The target is a site-specific recombinase of the phage integrase family, from Vibrio.

Target sequence: MGLVGKSQKRTRRPTSEELKLLKLGLEQRESFRPNGTIRIPFTDILEFSILTCMRIGEVCKLRWEDLNQEHRTILVRDRKDPRKKEGNHMIVPLLGESFEIALKQPDKGDLIFPYNSRSVSAGFQRVRNELGIEDLRYHDLRREGASRLFEKGYSIEEVAQVTGHRNLNILWQVYTQLFPHKLHKKLV

Starting nanobody, numbered sequentially along the chain: QVQLVETGGGLVQAGGSLRLSCAASGNTSDIIRMGWFRQAPGKQRELVAAIRKNGLIKYADSVKGRFTISRDNTKGSVYLQMNSLKPEDTAVYYCAARVRIGPNYYEDYWGRGTQVTVSS

In silico complex, binder last:
């Protein structure tokens, strides 16, 4: 998550105008295909990342076999503990348009987004810099996604199921910044 | 290792229906996806409908609501029910299967194709 804990915590969210500009710039980058290079659908990946609150590394590892059409969910493998390569699998709802974004991807192998996560991040950073957008990290998109869910009325526990957080204090910090007095009623 | 046999193509008037069948034989246990593609003269081959081993179904936008893909697990057959056919649906329809042959390695197997012609 883009939250930083000690003396100052990150509160950065992209504005609607920044997102509009980013999507336009990323679309231009997507259309360029010299020498048959692989086209990365940056705008789809950006929107999917926000809607699902997923880390880019998780997005690029999602498998078609783990997508459940009936429940509109996906199994996200090996979440949160990089020292444990296997084991922590979580079923995550694909809220909003995210299911349709996943389903429309070309079905060529095992992965829904078969791209190098560093290449996706690099493309985002390049377009961000060309646009003069300051102090926006790819990881801040998780906070944007979580914030949108809170604004729609999802509980901290429900948002945690989407984001995979074990420690709810991080989400409480996001919630508190959106609705300063309401956190009192959500504490257990 | 996988052989695919299509049946059910033919000539039909606009608004009519056809049902395509595809039987898979051979080493079918590693099939991860089966489906139908079509190719009209002068156009690229395009996906029509596919069904993955886990039951996930995809349709091309142009056929959504008119075509239905289904699978008979006991026979290893995949079907395409085509309703409300239009002249634009005229094409050679190919059954396809994607088979996992190793870690991150896949092979596609194709049938010979069956002609579907929709007259006005």
């Amino acid at each position: 998550m883009g939250l930083v804990g000690k003396s100052q915590k990150r509160t950065r969210r992209p504005t609607s105008e920044e997102l509009k500009l980013l999507k336009l710039g990323l679309e231009q980058r997507e259309s360029f295909r010299p020498n048959g290079t692989i086209r990365i659908p940056f705008t789809d990946i950006l929107e999917f990342s926000i809607l699902t609150c997923m880390r880019i590394g998780e997005v690029c590892k999602l498998r078609w076999e783990d997508l459940n059409q009936e429940h509109r969910t996906i199994l996200v493998r090996d979440r949160k503990d990089p020292r444990k390569k296997e084991g922590n699998h979580m079923i995550v709802p694909l809220l909003g348009e995210s299911f349709e974004i996943a389903l429309k991807q070309p079905d060529k192998g095992d992965l829904i987004f078969p791209y190098n996560s560093r290449s996706v991040s690099a493309g985002f950073q390049r377009v961000r810099n060309e646009l003069g957008i300051e102090d926006l990290r790819y990881h801040d998109l998780r906070r944007e996604g979580a914030s949108r869910l809170f604004e729609k009325g999802y509980s901290i526990e429900e948002v945690a199921q989407v984001t995979g957080h074990r420690n709810l204090n991080i989400l409480w910090q996001v919630y508190t910044q959106l609705f300063p007095h309401k956190l009192h009623k959500k504490l257990v | 290792q996988v052989q695919l046999v299509e049946t059910g193509g033919g000539l039909v008037q606009a608004g009519g229906s056809l049902r395509l069948s595809c039987a898979a034989s051979g080493n079918t246990s590693d099939i991860i996806r089966m489906g139908w593609f079509r190719q009209a003269p002068g156009k690229q081959r395009e996906l029509v409908a596919a069904i993955r081993k886990n039951g996930l179904i995809k349709y091309a936008d142009s056929v959504k609501g008119r075509f239905t893909i289904s699978r008979d697990n006991t026979k290893g057959s995949v079907y395409l029910q085509m309703n409300s056919l239009k002249p634009e649906d005229t094409a050679v329809y190919y059954c396809a299967a994607r088979v996992r042959i190793g870690p991150n390695y896949y092979e596609d197997y194709w049938g010979r194709g069956t002609q579907v012609t929709v007259s006005s």

All structures and outcomes here come from computation, not from measurement.

The first step changes binder Tyr106 to Gln in CDR3. The tyrosine lies against target Gly109 and Asp110, hydrogen bonding to the aspartate's backbone and side chain. In summary, the prediction is an improvement, and this design becomes the current lead. Gln106 still touches Gly109 and bonds to the Asp110 side chain. Binder Arg98 meanwhile leaves the backbone of target Lys108 for a salt bridge and backbone hydrogen bond with Asp107, so the benefit may be indirect.

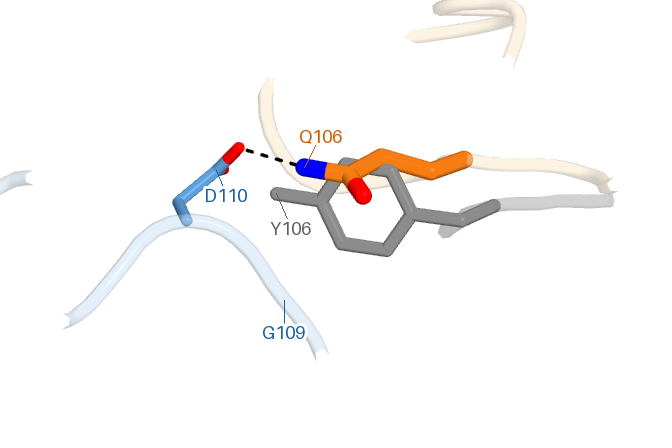
Tyr106 to Gln beside target Gly109 and Asp110, with the old side chain gray, the new one orange and target residues blue. The close-ups each come from a single predicted structure, whose polar contacts are dashed; the text goes by what most predictions agree on, which may be fewer bonds.

The next step changes binder Ser29 to Ala in CDR1 and Lys53 to Arg in CDR2. Neither original residue touches the target consistently. Predicted affinity worsens, and the current lead stays. The replacements make no lasting contact either. Binder Gln106 slips off target Gly109, but the contacts offer little further explanation.

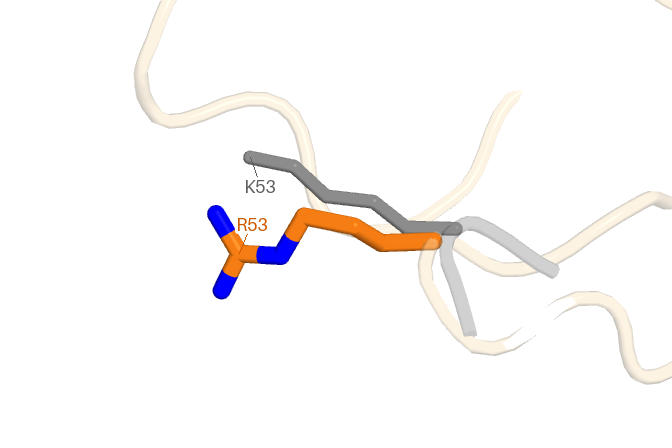
Lys53 to Arg, with no target residue near enough to draw.

In CDR1, binder Arg33 changes to Tyr. The arginine forms a salt bridge with target Asp107 and hydrogen bonds to its backbone. This binder is expected to bind worse, so the change is dropped. Tyr33 rests against Asp107 without either polar interaction, suggesting that a neutral ring is a poor substitute for a positive donor beside this acid.

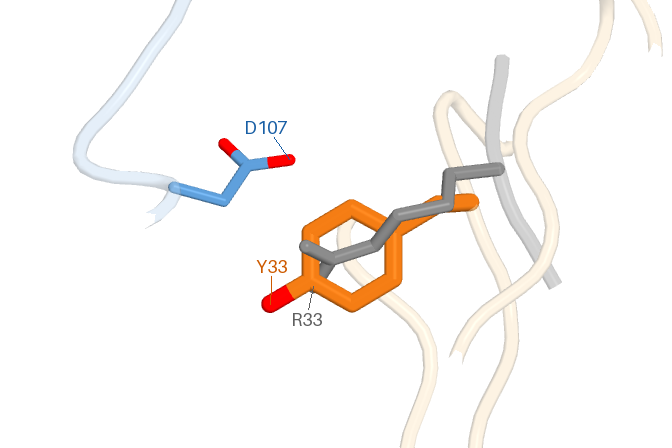
Arg33 to Tyr beside target Asp107.

Binder Ile32 to Leu in CDR1 comes together with Ile57 to Thr in CDR2. Ile32 has no stable target contact, while the backbone of Ile57 hydrogen bonds to target Gln69. Modelled binding deteriorates sharply versus the current lead, and the pair is discarded. The variant cannot be placed reliably on the target, which leaves the large effect of these modest changes unexplained.

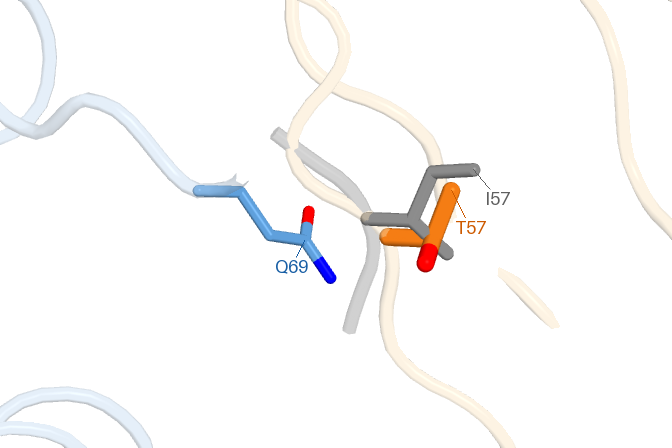
Ile57 to Thr beside target Gln69.

Two changes are next made to the binder: Ile57 to Asn and Gln106 to Leu. Ile57 bonds through its backbone to target Gln69, and Gln106 touches target Gly109 and hydrogen bonds to Asp110. The computed outcome is a decline, so neither is kept. Asn57 preserves the backbone bond, and Leu106 still meets Gly109, but its hydrocarbon side chain cannot bond to Asp110. That loss may contribute, though the two changes are not tested separately.

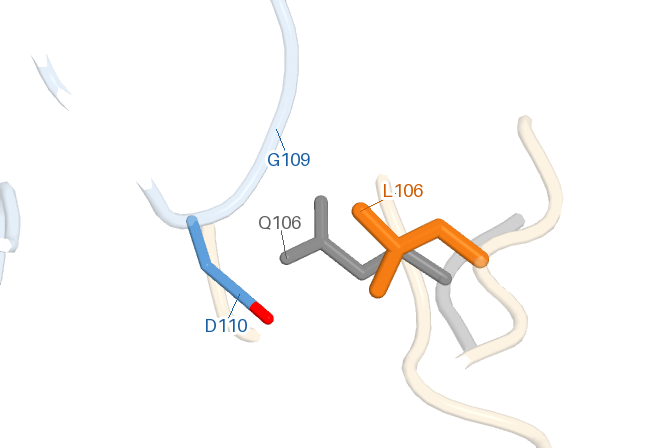
Gln106 to Leu beside target Gly109 and Asp110.

The following step combines binder Ile57 to Thr with Arg98 to Leu in CDR3. Ile57 has its backbone bond to target Gln69, while Arg98 pairs with target Asp107, bonds to its backbone and leans on Lys108. Predicted binding under these changes is improved, and both enter the current lead. Thr57 has no steady contact, and Leu98 sits against target Gly109. Binder Lys58 now lies along target Trp64 and Asp107, while binder Leu56 loses touch with target Leu67 and Leu103. With binder Arg33 and Arg52 already at Asp107, removing Arg98 may ease a crowding of positive charge, but the gain can only be assigned to the pair.

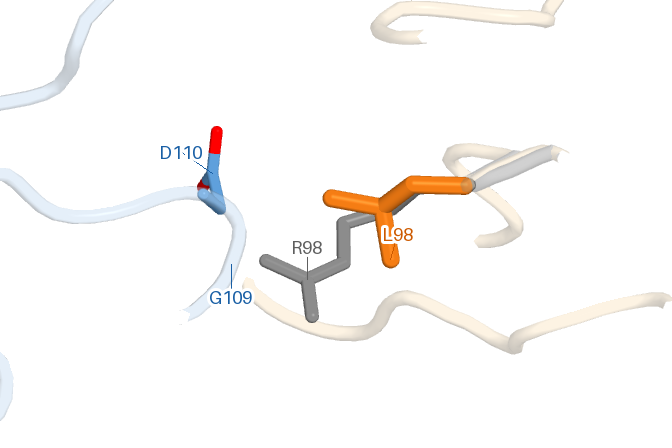
Arg98 to Leu beside target Gly109 and Asp110, with the earlier binder overlaid on the new pose.

Within CDR2, binder Arg52 changes to Gly and Asn54 to Leu. Arg52 lies against target Trp64, forms a salt bridge with Asp107 and bonds to the Gly109 backbone. Asn54 hydrogen bonds to the backbones of target Trp64 and Leu67. The prediction amounts to a major setback, and the current lead stands. Gly52 makes no stable contact, and Leu54 touches target Asp66, Leu67 and Asn68 without hydrogen bonding. Nonpolar contact probably cannot replace a polar network that ties the Trp64 region and the Asp107 loop to the binder.

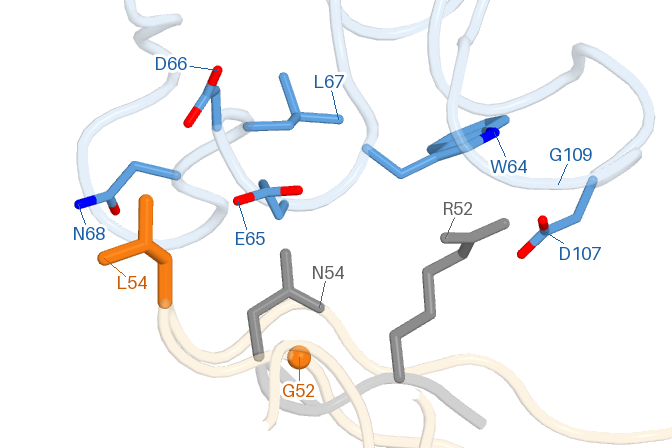
Asn54 to Leu and Arg52 to Gly among target Trp64, Asp66, Leu67, Asn68, Asp107 and Gly109.

Binder Ile32 to Leu is now tried alone. In the current lead, Ile32 rests against target Asp110. Computed affinity for the target drops, and the change is set aside. Leu32 only grazes Asp110. Binder Arg33 trades its salt bridge with target Asp107 for a backbone hydrogen bond, and binder Arg100 loses its salt bridge with target Glu65. The different branching seems to shift neighboring side chains, at a cost that may depend on the surrounding sequence.

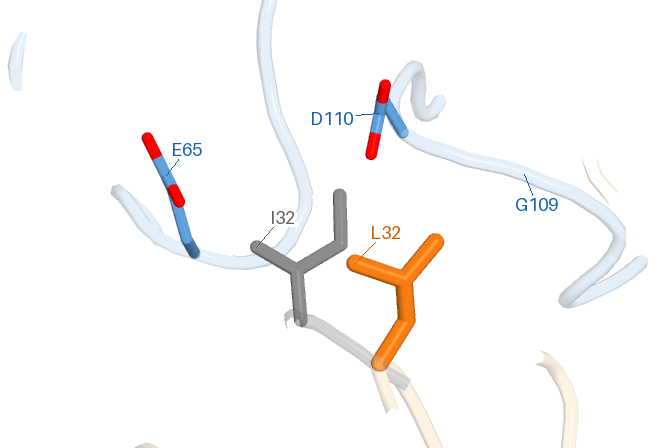
Ile32 to Leu beside target Glu65, Gly109 and Asp110.

The next step changes binder Arg52 to Lys and, in CDR3, Arg100 to Phe. Arg52 spans target Trp64, Asp107 and Gly109. Arg100 forms salt bridges with target Glu65 and Asp110, although it is near the like charge of target Arg63. The binder is predicted to bind far worse, and both changes are rejected. No dependable bound structure emerges. Lysine may lack the reach and flat bonding group needed at position 52, and phenylalanine cannot form salt bridges, so either could be responsible.

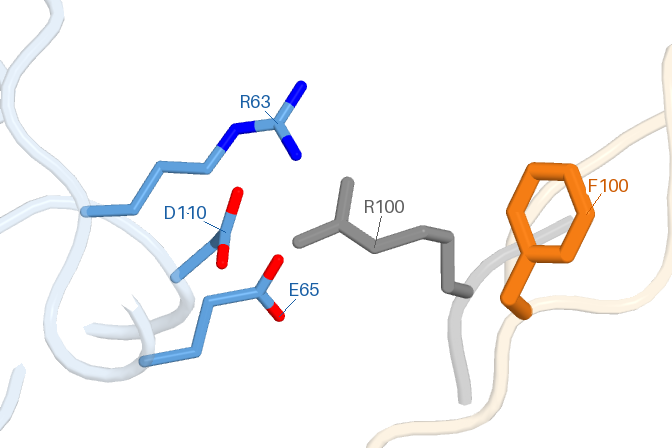
Arg100 to Phe beside target Arg63, Glu65 and Asp110, with the variant overlaid on the earlier pose.

Binder Asn54 then changes to Val. The asparagine hydrogen bonds to the backbones of target Trp64 and Leu67. Against the current lead, expected binding falls steeply, so Asn54 stays. The variant's position on the target is uncertain. Like leucine earlier, valine has no side-chain donor, which suggests that this exposed target backbone needs a polar partner.

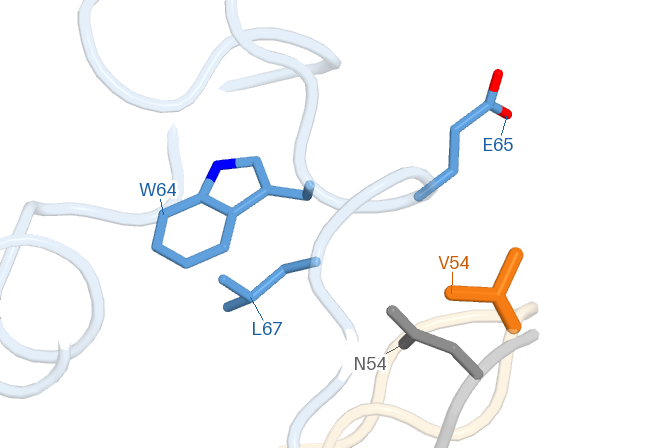
Asn54 to Val beside target Trp64, Glu65 and Leu67.

Four changes are made to the binder together: Ile32 to Leu, Leu56 to Ile, Lys58 to Tyr and Leu98 to Arg. Ile32 touches target Asp110, and Leu98 touches Gly109. In CDR2, Leu56 meets target Trp64 and Gln69, while Lys58 lies along Trp64 and Asp107 and bonds to the backbones of target Leu103 and Gln105. The modelled result is a large decline, and none is adopted. There is no trustworthy pose to inspect. Losing the lysine's hydrogen bonds is one plausible cause among several.

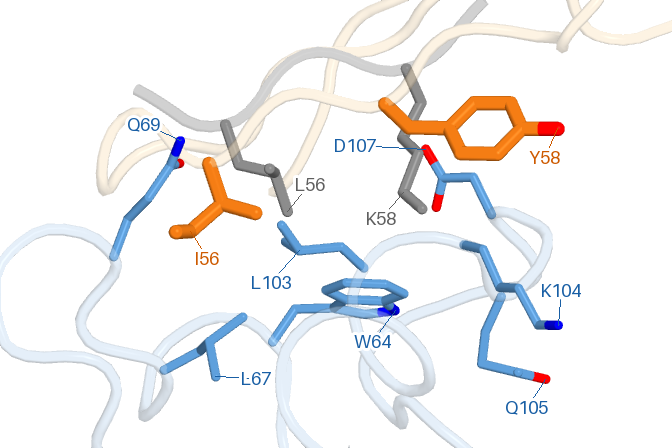
Lys58 to Tyr and Leu56 to Ile among target Trp64, Leu67, Gln69, Leu103, Gln105 and Asp107.

Another step changes binder Ile32 to Val, Arg52 to Thr, Arg100 to Met and Pro103 to Asp. Ile32 contacts target Asp110, Arg52 links target Trp64 with Asp107 and Gly109, and Arg100 pairs with target Glu65 and Asp110. The backbone of Pro103, in CDR3, bonds to target Arg63. Predicted binding under this set is severely impaired, leaving the current lead in place. The new contacts cannot be read with confidence, but removing two arginines and adding an acid probably suits this acidic patch poorly.

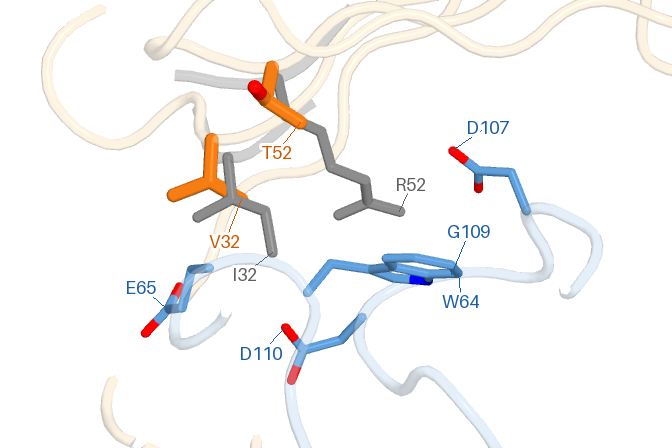
Arg52 to Thr and Ile32 to Val near target Trp64, Glu65, Asp107, Gly109 and Asp110, with the variant overlaid on the earlier pose.

In CDR3, binder Leu98 changes to Phe, Pro103 to Glu, Asn104 to Gly and Gln106 to Tyr. Leu98 and Gln106 touch target Gly109 and Asp110, respectively. Pro103 bonds through its backbone to target Arg63, which Asn104 just brushes. Overall, the prediction is a setback, and the set is dropped. Phe98 covers target Lys108 and Gly109, and Tyr106 regains its original hydrogen bonds to Asp110. Glu103 and Gly104 make no lasting contact, and binder Arg100 loses target Glu65. The lost links to Arg63 and Glu65 may outweigh the gains.

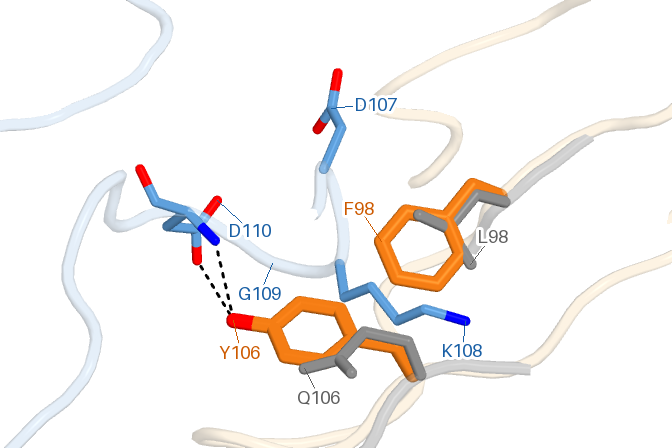
Gln106 to Tyr and Leu98 to Phe beside target Asp107 through Asp110, with the earlier binder overlaid on the new pose.

The next step combines binder Ile32 to Leu, Lys53 to Arg, Asn104 to Gly and Gln106 to Tyr. Ile32 and Gln106 touch target Asp110, Asn104 grazes target Arg63, and Lys53 has no steady partner. Predicted affinity improves, and all four join the current lead. Leu32 meets target Gly109, while Tyr106 lies over Gly109 and Asp110 and bonds to the aspartate's backbone and side chain. Arg53 and Gly104 have no stable contacts, and binder Leu56 recovers target Leu67 and Leu103. Each change has also appeared in a losing design, so the benefit likely depends on the combination.

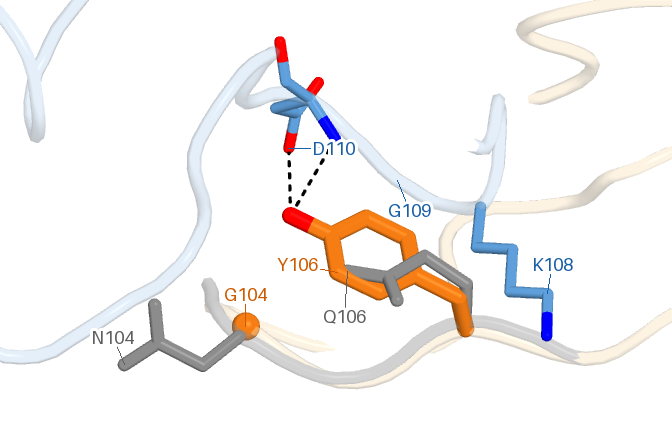
Gln106 to Tyr and Asn104 to Gly beside target Lys108, Gly109 and Asp110, with the earlier binder overlaid on the new pose.

Binder Leu32 then changes to Val, Arg33 to Tyr, Leu98 to Asn and Tyr106 to Phe. All four face one target loop: Leu32 touches Gly109, Arg33 bonds to the Asp107 backbone, Leu98 rests on Lys108, and Tyr106 bonds to Asp110. This binder is expected to bind much worse, and the current lead is retained. No reliable arrangement on the target is found. Losing the arginine's charge and the hydroxyl at position 106 may loosen the hold on this loop, though no single change is isolated.

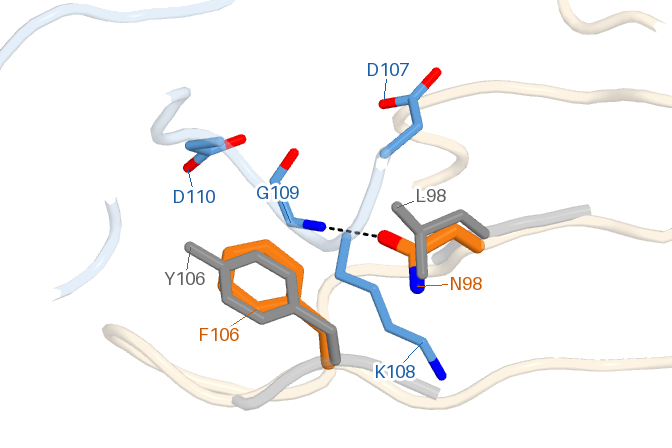
Tyr106 to Phe and Leu98 to Asn beside target Asp107 through Asp110.

The best design overall carries Ile32 to Leu, Lys53 to Arg, Ile57 to Thr, Arg98 to Leu and Asn104 to Gly, with Tyr106 restored. It is predicted to bind far better than the starting nanobody, with moderate confidence in the modelled interface.

Final sequence: QVQLVETGGGLVQAGGSLRLSCAASGNTSDILRMGWFRQAPGKQRELVAAIRRNGLTKYADSVKGRFTISRDNTKGSVYLQMNSLKPEDTAVYYCAALVRIGPGYYEDYWGRGTQVTVSS

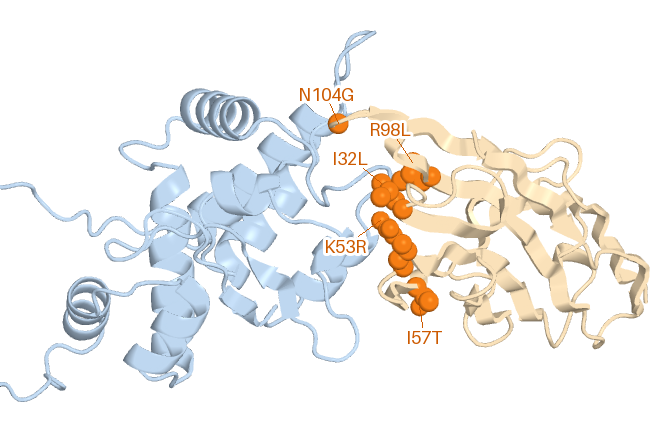
The whole final complex, with the target pale blue, the binder pale orange and side chains that differ from the start as orange spheres.

The predictions favor a binder that meets the target's acidic loop with positive side chains: Arg33 and Arg52 at target Asp107, and Arg100 at target Asp110. In CDR2, they favor donors for the target's backbone, with Asn54 at target Trp64, Glu65 and Leu67, and Lys58 at target Leu103 and Gln105. Between them, binder Leu56 supplies hydrophobic contact around target Trp64. Position 106 suits a side chain able to hydrogen bond to target Asp110, either Tyr or Gln depending on its neighbors. The leucines at binder positions 32 and 98 are supported only in combination with other changes. The predictions argue against a hydrophobic residue at 54, tyrosine at 33, and sets of changes that remove Arg52, Lys58 or Arg100.